The target is a ferredoxin from a Candidatus Woesearchaeota archaeon, or possibly one domain of it. Ferredoxins are small iron-sulfur proteins that carry electrons.

Target sequence: MGKKFKIIYDRKACIGAAACAAVDNERWEIAEDGKADLIKGEKSGDSDVWERVIDEDLVEISREAADSCPVGCIRVEEIEEDSSE

The starting design is a three-helix minibinder of 92 residues: NKKKRERADRLAKILKKIVYRIVKAKNISRDELILIFAINAKIYKLLGEKEEAEHFKKKAEKYYNLASEYYKKEYKKLAYFLDKLEKFYLNQ

The predicted pose of the binder on its target:
């Protein structure tokens, strides 16, 4: 019933600007290699793509963090729920 | 101008470390974001990454227009300092 969203993060594409962590230090931190890590993110398979489900009230700040990245390594997508929910 | 490229790369790395330390040390207020974006604009200019540098320049300008008079002043001081630092490093 409630809308769910997810943050999708391509860590290989990260350029190490730390802008996402500056905007939103509750979802993002800076790793020792200078790239961002998605706090509580789950790795998608064997790739270096990370995902985190977030509630609707975190969408605005998460889109701001995504927009801070010049290379588009962060996306925020709505999770489509079937009507069976 | 291989030596100048190497100097620019070194300065960019130093500035990246400064950004990392600032971001790790505290919560960044929205007014303080203009400083982070200004430093990043210089970093990517030094790296020759024009689109990334312009992206951060636009972000700094957007947040500058929303910032308090104190942080507008701090931004101008920082921008001036970063320009002088760049000239010093590249003209060794």
């Amino acid at each position: 019933m409630g809308k769910k969203f997810k943050i999708i993060y391509d860590r290989k594409a990260c350029i190490g600007a730390a802008a996402c962590a500056a905007v939103d230090n509750e979802r993002w931190e800076i790793a020792e290699d200078g790239k961002a890590d998605l706090i509580k993110g789950e790795k998608s398979g064997d790739s270096d793509v990370w995902e985190r489900v977030i509630d609707e009230d975190l969408v605005e700040i998460s889109r701001e963090a995504a927009d801070s990245c010049p290379v588009g390594c962060i996306r925020v997508e709505e999770i489509e729920e079937d009507s069976s929910e | 101008n291989k030596k100048k490229r190497e100097r620019a790369d070194r300065l960019a790395k130093i500035l990246k470390k400064i950004v990392y330390r600032i971001v790790k040390a505290k919560n960044i207020s929205r007014d303080e974001l203009i400083l982070i974006f200004a430093i990043n604009a210089k970093i990517y200019k030094l790296l020759g990454e024009k689109e990334e540098a312009e992206h951060f320049k636009k972000k700094a300008e957007k947040y500058y227009n929303l910032a308090s008079e104190y942080y507008k002043k701090e931004y101008k001081k920082l921008a001036y300092f970063l320009d002088k630092l760049e000239k010093f490093y590249l003209n060794q």

The site on the target includes a loop from Ile15 to Ala18, a helical stretch bearing Ala19, Ala21, Ala22 and Val23, and nearby Asn25, Ile30 and Gly34. Beside these, a helix carrying Glu64, Asp67 and Ser68 runs into a loop at Cys69 and Pro70. All structures and binding changes described here are computed predictions, not observations. Each mutant is built on, and compared with, the best design so far, called the template.

The first swap is V23L, in the binder's first helix, where valine rests against the target's Ala21 and Ala22. All told, the mutant is predicted to bind more weakly, and the template stays. Leucine reaches target Ala18 but leaves Ala21, while the binder's Tyr20 and Lys24 lose their packing on target Gly16 and Ile30, respectively. Leucine branches farther from the backbone than valine, and that shape may nudge the helix out of place.

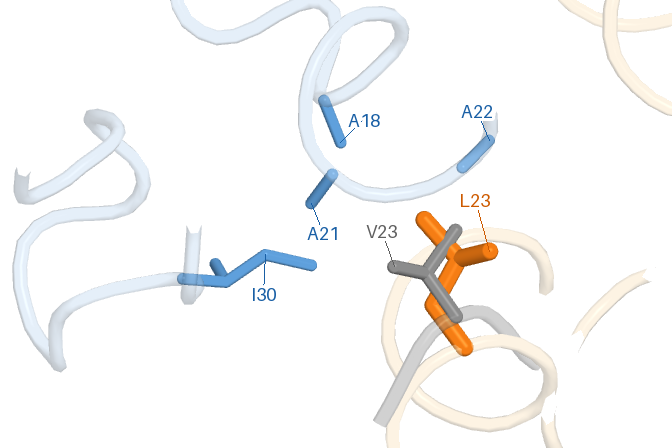
V23L beside target Ala18, Ala21, Ala22 and Ile30, with the old side chain gray, the new one orange and target residues blue. Each close-up shows one of several predicted models, with close polar atoms joined by dashes; a bond that most other predictions lack is treated as absent in the text.

The next mutant pairs L33A with F56N. Leu33, in the second helix, covers target Ala22 and Val23; Phe56, in the third, covers Ala17, Ala19 and Pro70. If the binder is given both swaps, it is expected to bind far worse, so neither is kept. No reliable bound structure emerges. Both swaps remove nonpolar surface facing a nonpolar patch, a plausible cause, although their shares cannot be separated.

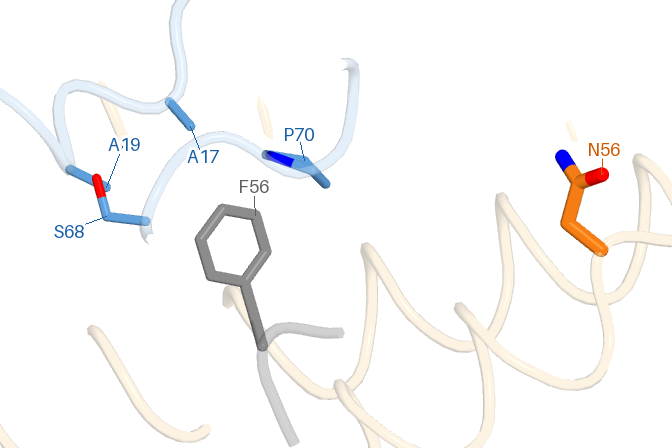
F56N, laid onto the template's pose, with target Ala17, Ala19, Ser68 and Pro70.

V23F and I36W come together. The binder's Val23 sits on target Ala21 and Ala22, and Ile36, in the second helix, just grazes Ala22. Were the binder to take on both, the predicted result would be a large loss of binding, and the template stands. The mutant cannot be placed on the target with confidence. Two bulky aromatic side chains near the same alanine may be more than the space can hold.

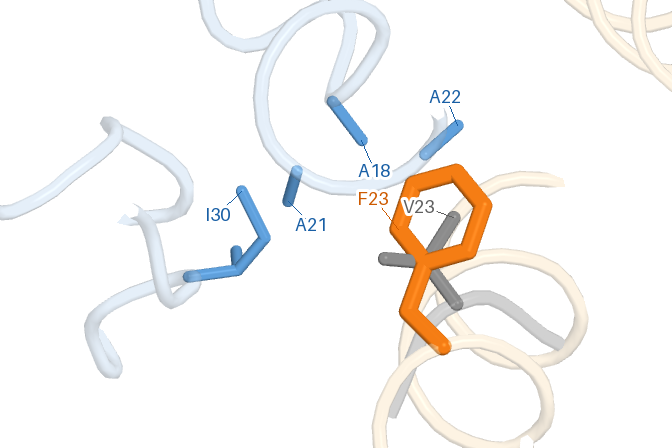
V23F with target Ala18, Ala21, Ala22 and Ile30.

Another mutant combines Y44W and H55F. Tyr44, in the second helix, lies on target Ile15 and Ala17 and hydrogen-bonds to the Ile15 backbone. His55, in the third, lies on Pro70 and hydrogen-bonds to the backbone of Asp67 and Ser68. It would seem that the pair leaves predicted affinity about where it was, and it is not adopted. Tryptophan keeps the tyrosine's packing, and phenylalanine spreads over target Ser68, Cys69 and Pro70. The hydrogen bonds disappear, as does binder Tyr20's packing on target Gly16. Ring packing may offset these losses.

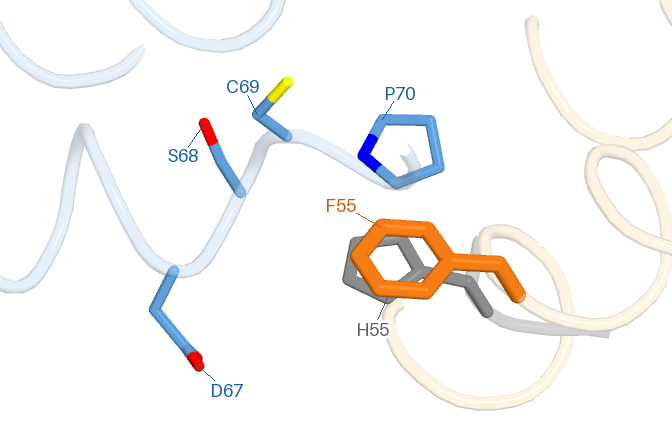
H55F with target Asp67, Ser68, Cys69 and Pro70.

F56H alone alters the ring that covers target Ala17, Ala19 and Pro70. Should this swap be made, recognition of the target is expected to deteriorate sharply, so Phe56 remains. The prediction settles on no dependable arrangement. Histidine is smaller and more polar than phenylalanine, and its nitrogens would probably be poorly satisfied against these nonpolar side chains.

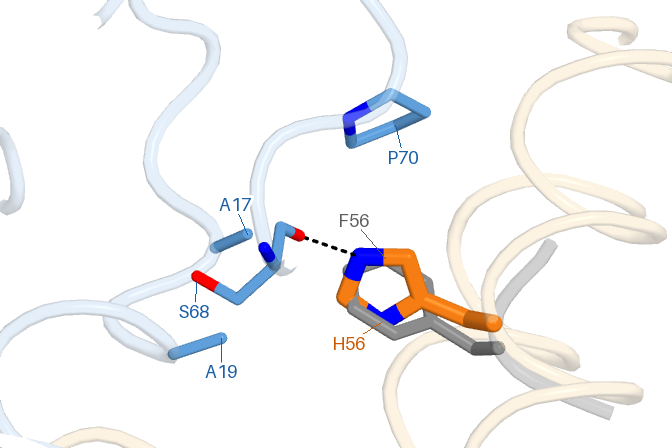
F56H with target Ala17, Ala19, Ser68 and Pro70.

H55R replaces the neighboring ring, which touches target Pro70 and the backbone of Asp67 and Ser68. In short, the prediction is much worse, and the swap is dropped. Again there is no trustworthy model of the complex. Since phenylalanine was tolerated here alongside Y44W, the position may need a compact ring against the proline, which a long, charged arginine cannot supply.

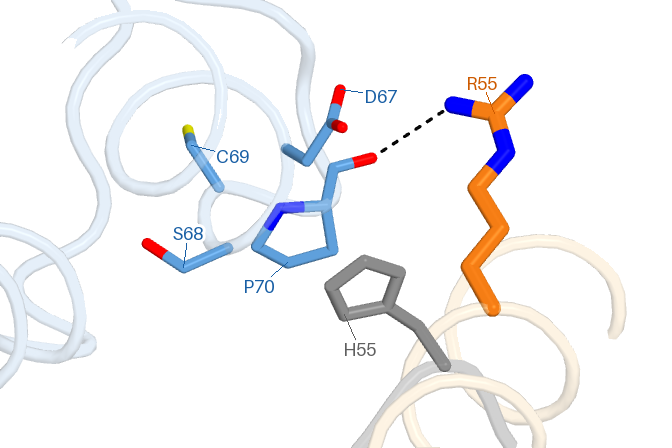
H55R with target Asp67, Ser68, Cys69 and Pro70.

R30Y is tried with F56Y. Arg30, early in the second helix, forms a salt bridge with target Glu64, and Phe56 covers Ala17, Ala19 and Pro70. All told, this mutant is computed to bind more weakly, leaving the template unchanged. Tyr56 retains the packing and adds a hydrogen bond to the target's Ser68 backbone, but Tyr30 finds no lasting partner. The binder's Lys59 picks up target Glu64, and its Tyr20 stops packing on Gly16. The lost arginine bridge may be the cost, though the new hydroxyl at 56 could also contribute.

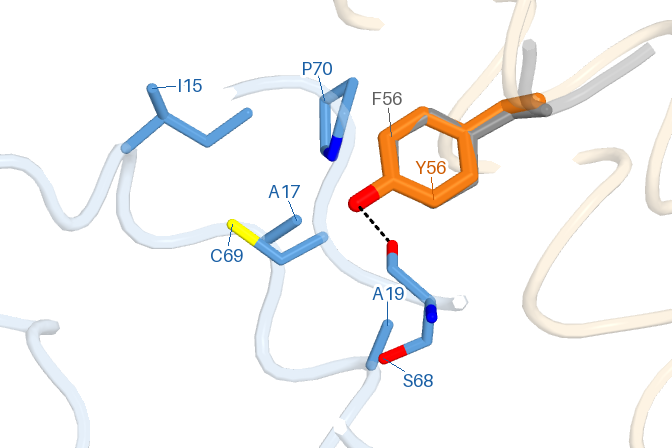
F56Y with target Ile15, Ala17, Ala19, Ser68, Cys69 and Pro70.

N27P lies in the loop between the binder's first two helices, where asparagine hydrogen-bonds to target Asn25. If the binder is given this swap, it is predicted to bind better, and the mutant becomes the template. Proline packs against Asn25 instead, while binder His55 gives up its hydrogen bond to the target's Asp67 backbone. Because proline restricts backbone motion, it may hold the loop in a shape suited to the target.

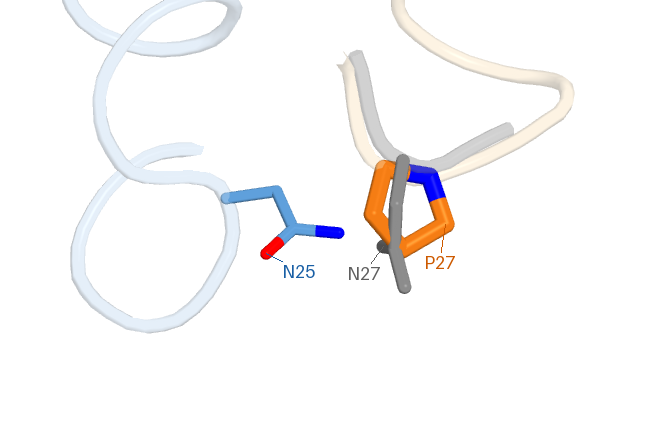
N27P beside target Asn25.

F37A and K59R follow. Phe37, in the second helix, rests on target Ser68; Lys59, in the third, lies along Asp67 and forms a salt bridge with it. Were the binder to take on both, the modelled result would be a steep loss of binding, so neither is retained. Ala37 makes no persistent contact. Arg59 bridges to target Glu64, hydrogen-bonds to the Asp67 backbone and touches Ser68, and binder Lys62 also pairs with Glu64. These additions apparently cannot repay the missing ring, the missing Asp67 bridge, or both.

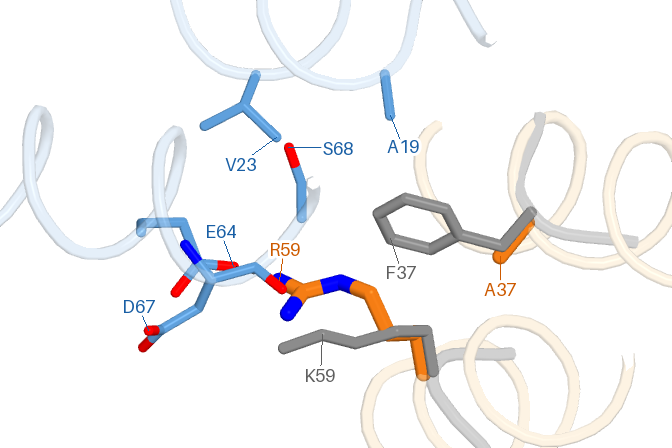
F37A and K59R with target Ala19, Val23, Glu64, Asp67 and Ser68.

The next pair is K16R and E52I. Lys16, in the first helix, only brushes target Ile15 in this template, and Glu52, in the third, lies against Pro70. It would seem that these swaps leave predicted affinity higher, and both enter the template. Arg16 makes only glancing contact with target Ile15 and Gly16, whereas Ile52 packs on both Ile15 and Pro70. Binder Tyr44 loses its backbone hydrogen bond. Replacing a charge with a nonpolar group between nonpolar neighbors is an attractive explanation, but neither swap is tested alone.

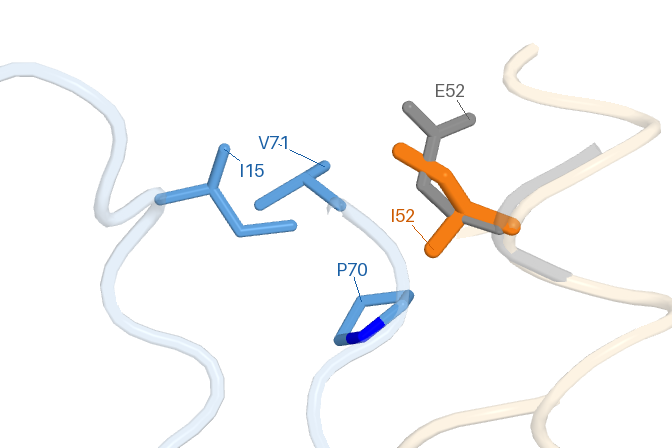
E52I with target Ile15, Pro70 and Val71.

Y44K is combined with K59R. Tyr44 covers target Ile15 and Ala17, and Lys59 pairs with Asp67. Should both be made, recognition is predicted to deteriorate greatly, and the template is retained. Lys44 hardly reaches Ile15, Arg59 contacts Asp67 without the salt bridge, and binder Phe56 slips off target Ala19. Both mutants containing K59R also remove an aromatic ring, so the arginine's own effect remains unknown.

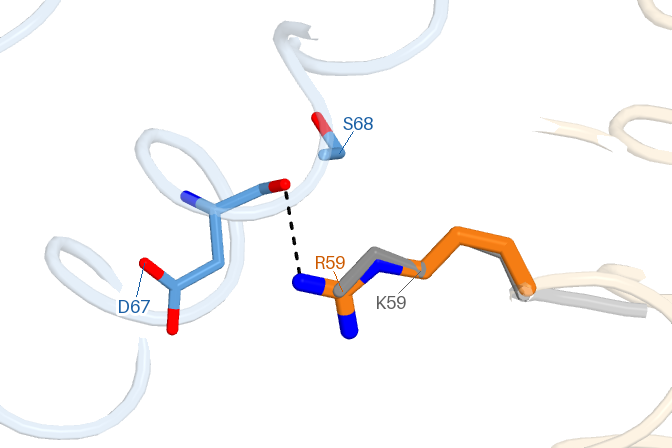
K59R with target Asp67 and Ser68.

I34P changes a second-helix residue that has no stable contact with the target. In a word, the prediction is better, and this mutant becomes the template. Proline makes no stable contact either, although binder Tyr63 now packs on target Glu64. The contacts do not readily explain the gain. Proline often disrupts helices, and here it may subtly reposition one.

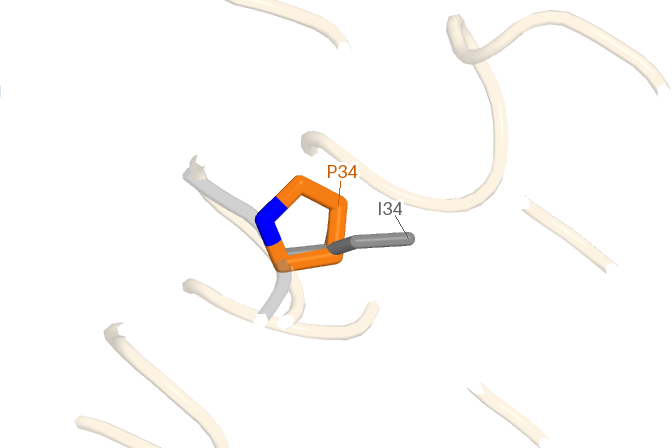
I34P, with no target residue close enough to be drawn.

Y44F removes the hydroxyl from the ring lying on target Ile15 and Ala17. All told, the mutant is predicted to bind about as well as the template, which keeps Tyr44. Phenylalanine preserves the same packing. Taken with the tryptophan and lysine mutants, this suggests that the aromatic surface matters more than the hydroxyl.

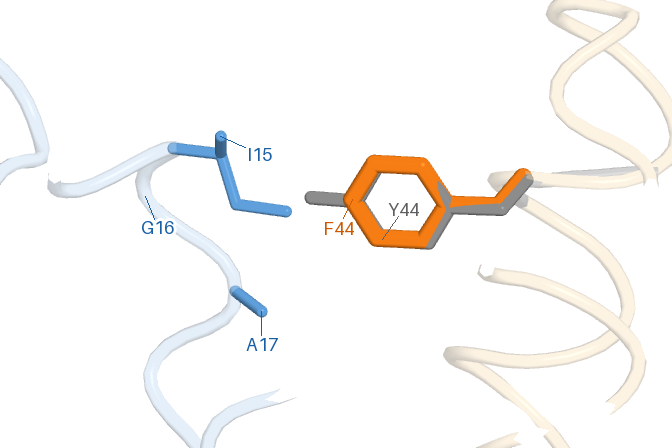
Y44F with target Ile15, Gly16 and Ala17.

V23I returns to the binder valine that rests on target Ala21 and Ala22. If the binder is given this swap, it is expected to bind much as before, so valine stays. Isoleucine keeps both contacts and also reaches target Ala18 and Ile30, to no clear benefit. Like valine, and unlike leucine or phenylalanine, it branches next to the backbone, which may be the shape this spot accepts.

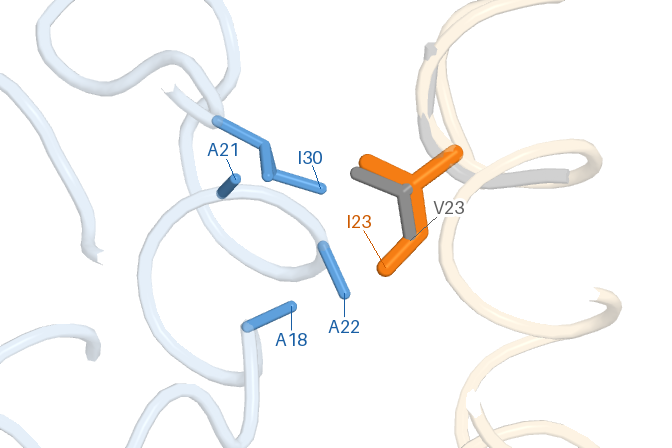
V23I with target Ala18, Ala21, Ala22 and Ile30.

L33H alters the leucine covering target Ala22 and Val23. Were the binder to take it on, the computed result would be a major loss of binding, and Leu33 is kept. Histidine still touches target Val23 but trades packing on Ala22 for a hydrogen bond to its backbone. That bond probably cannot repay the cost of burying a polar ring where a hydrocarbon fitted.

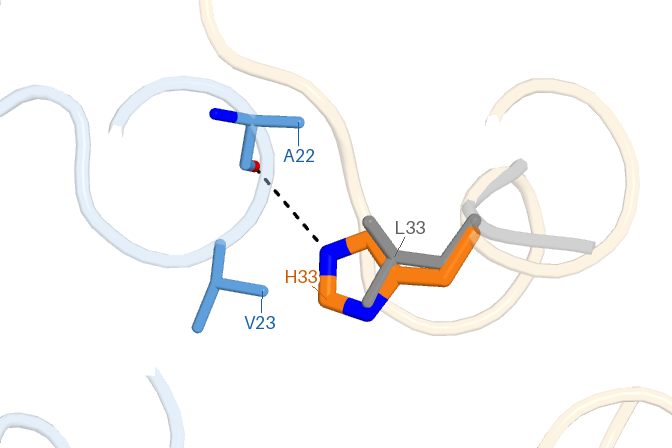
L33H with target Ala22 and Val23.

K4R lies near the start of the first helix, where lysine has no sustained contact with the target. It would seem that the swap leaves predicted affinity essentially where it was, and it is not carried forward. Arginine also stays clear of the target and preserves the charge, so little at the interface has reason to change.

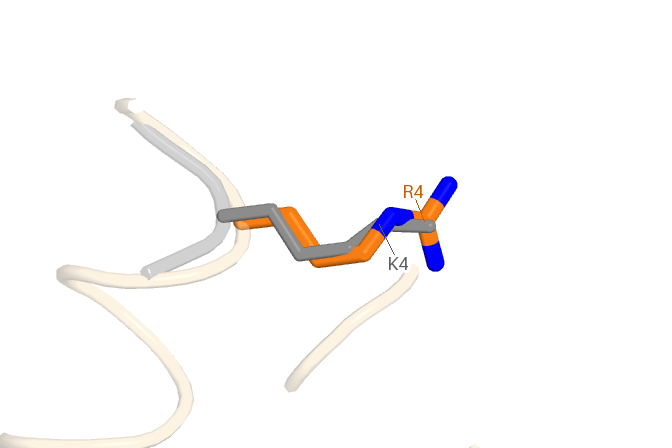
K4R, with no target residue near enough to be drawn.

The best design carries K16R, N27P, I34P and E52I. It is predicted to bind far better than the starting design, and its interface is modelled with confidence.

Final sequence: NKKKRERADRLAKILRKIVYRIVKAKPISRDELPLIFAINAKIYKLLGEKEIAEHFKKKAEKYYNLASEYYKKEYKKLAYFLDKLEKFYLNQ

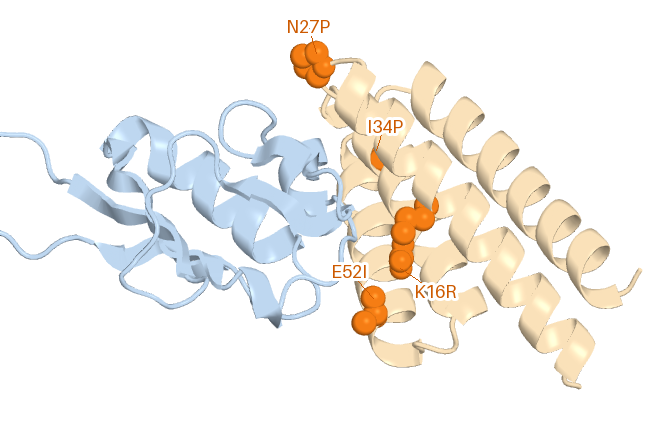
The final complex, with the target pale blue, the binder pale orange and the side chains that differ from the start shown as orange spheres.

The predictions favor a binder that covers this target's alanine-rich surface with well-fitted nonpolar side chains. That means phenylalanine at binder position 56 over target Ala17, Ala19 and Pro70, leucine at 33 over Ala22 and Val23, and valine or isoleucine at 23. They also favor an aromatic ring at 44 and histidine, or perhaps phenylalanine, at 55. Ile52, introduced with Arg16, spans target Ile15 and Pro70, and prolines are favored at 27 and, for less clear reasons, at 34.

Around this core, the model retains binder Phe37 on target Ala19, backbone hydrogen bonds from binder Tyr20 and Asn40, and salt bridges from binder Arg30 and Lys59 to target Glu64 and Asp67, though none of these is tested alone. The predictions argue against histidine at 33 or 56, arginine at 55, leucine at 23 and bulky rings at 23 and 36 together. They also caution against trading nonpolar packing for extra polar contacts.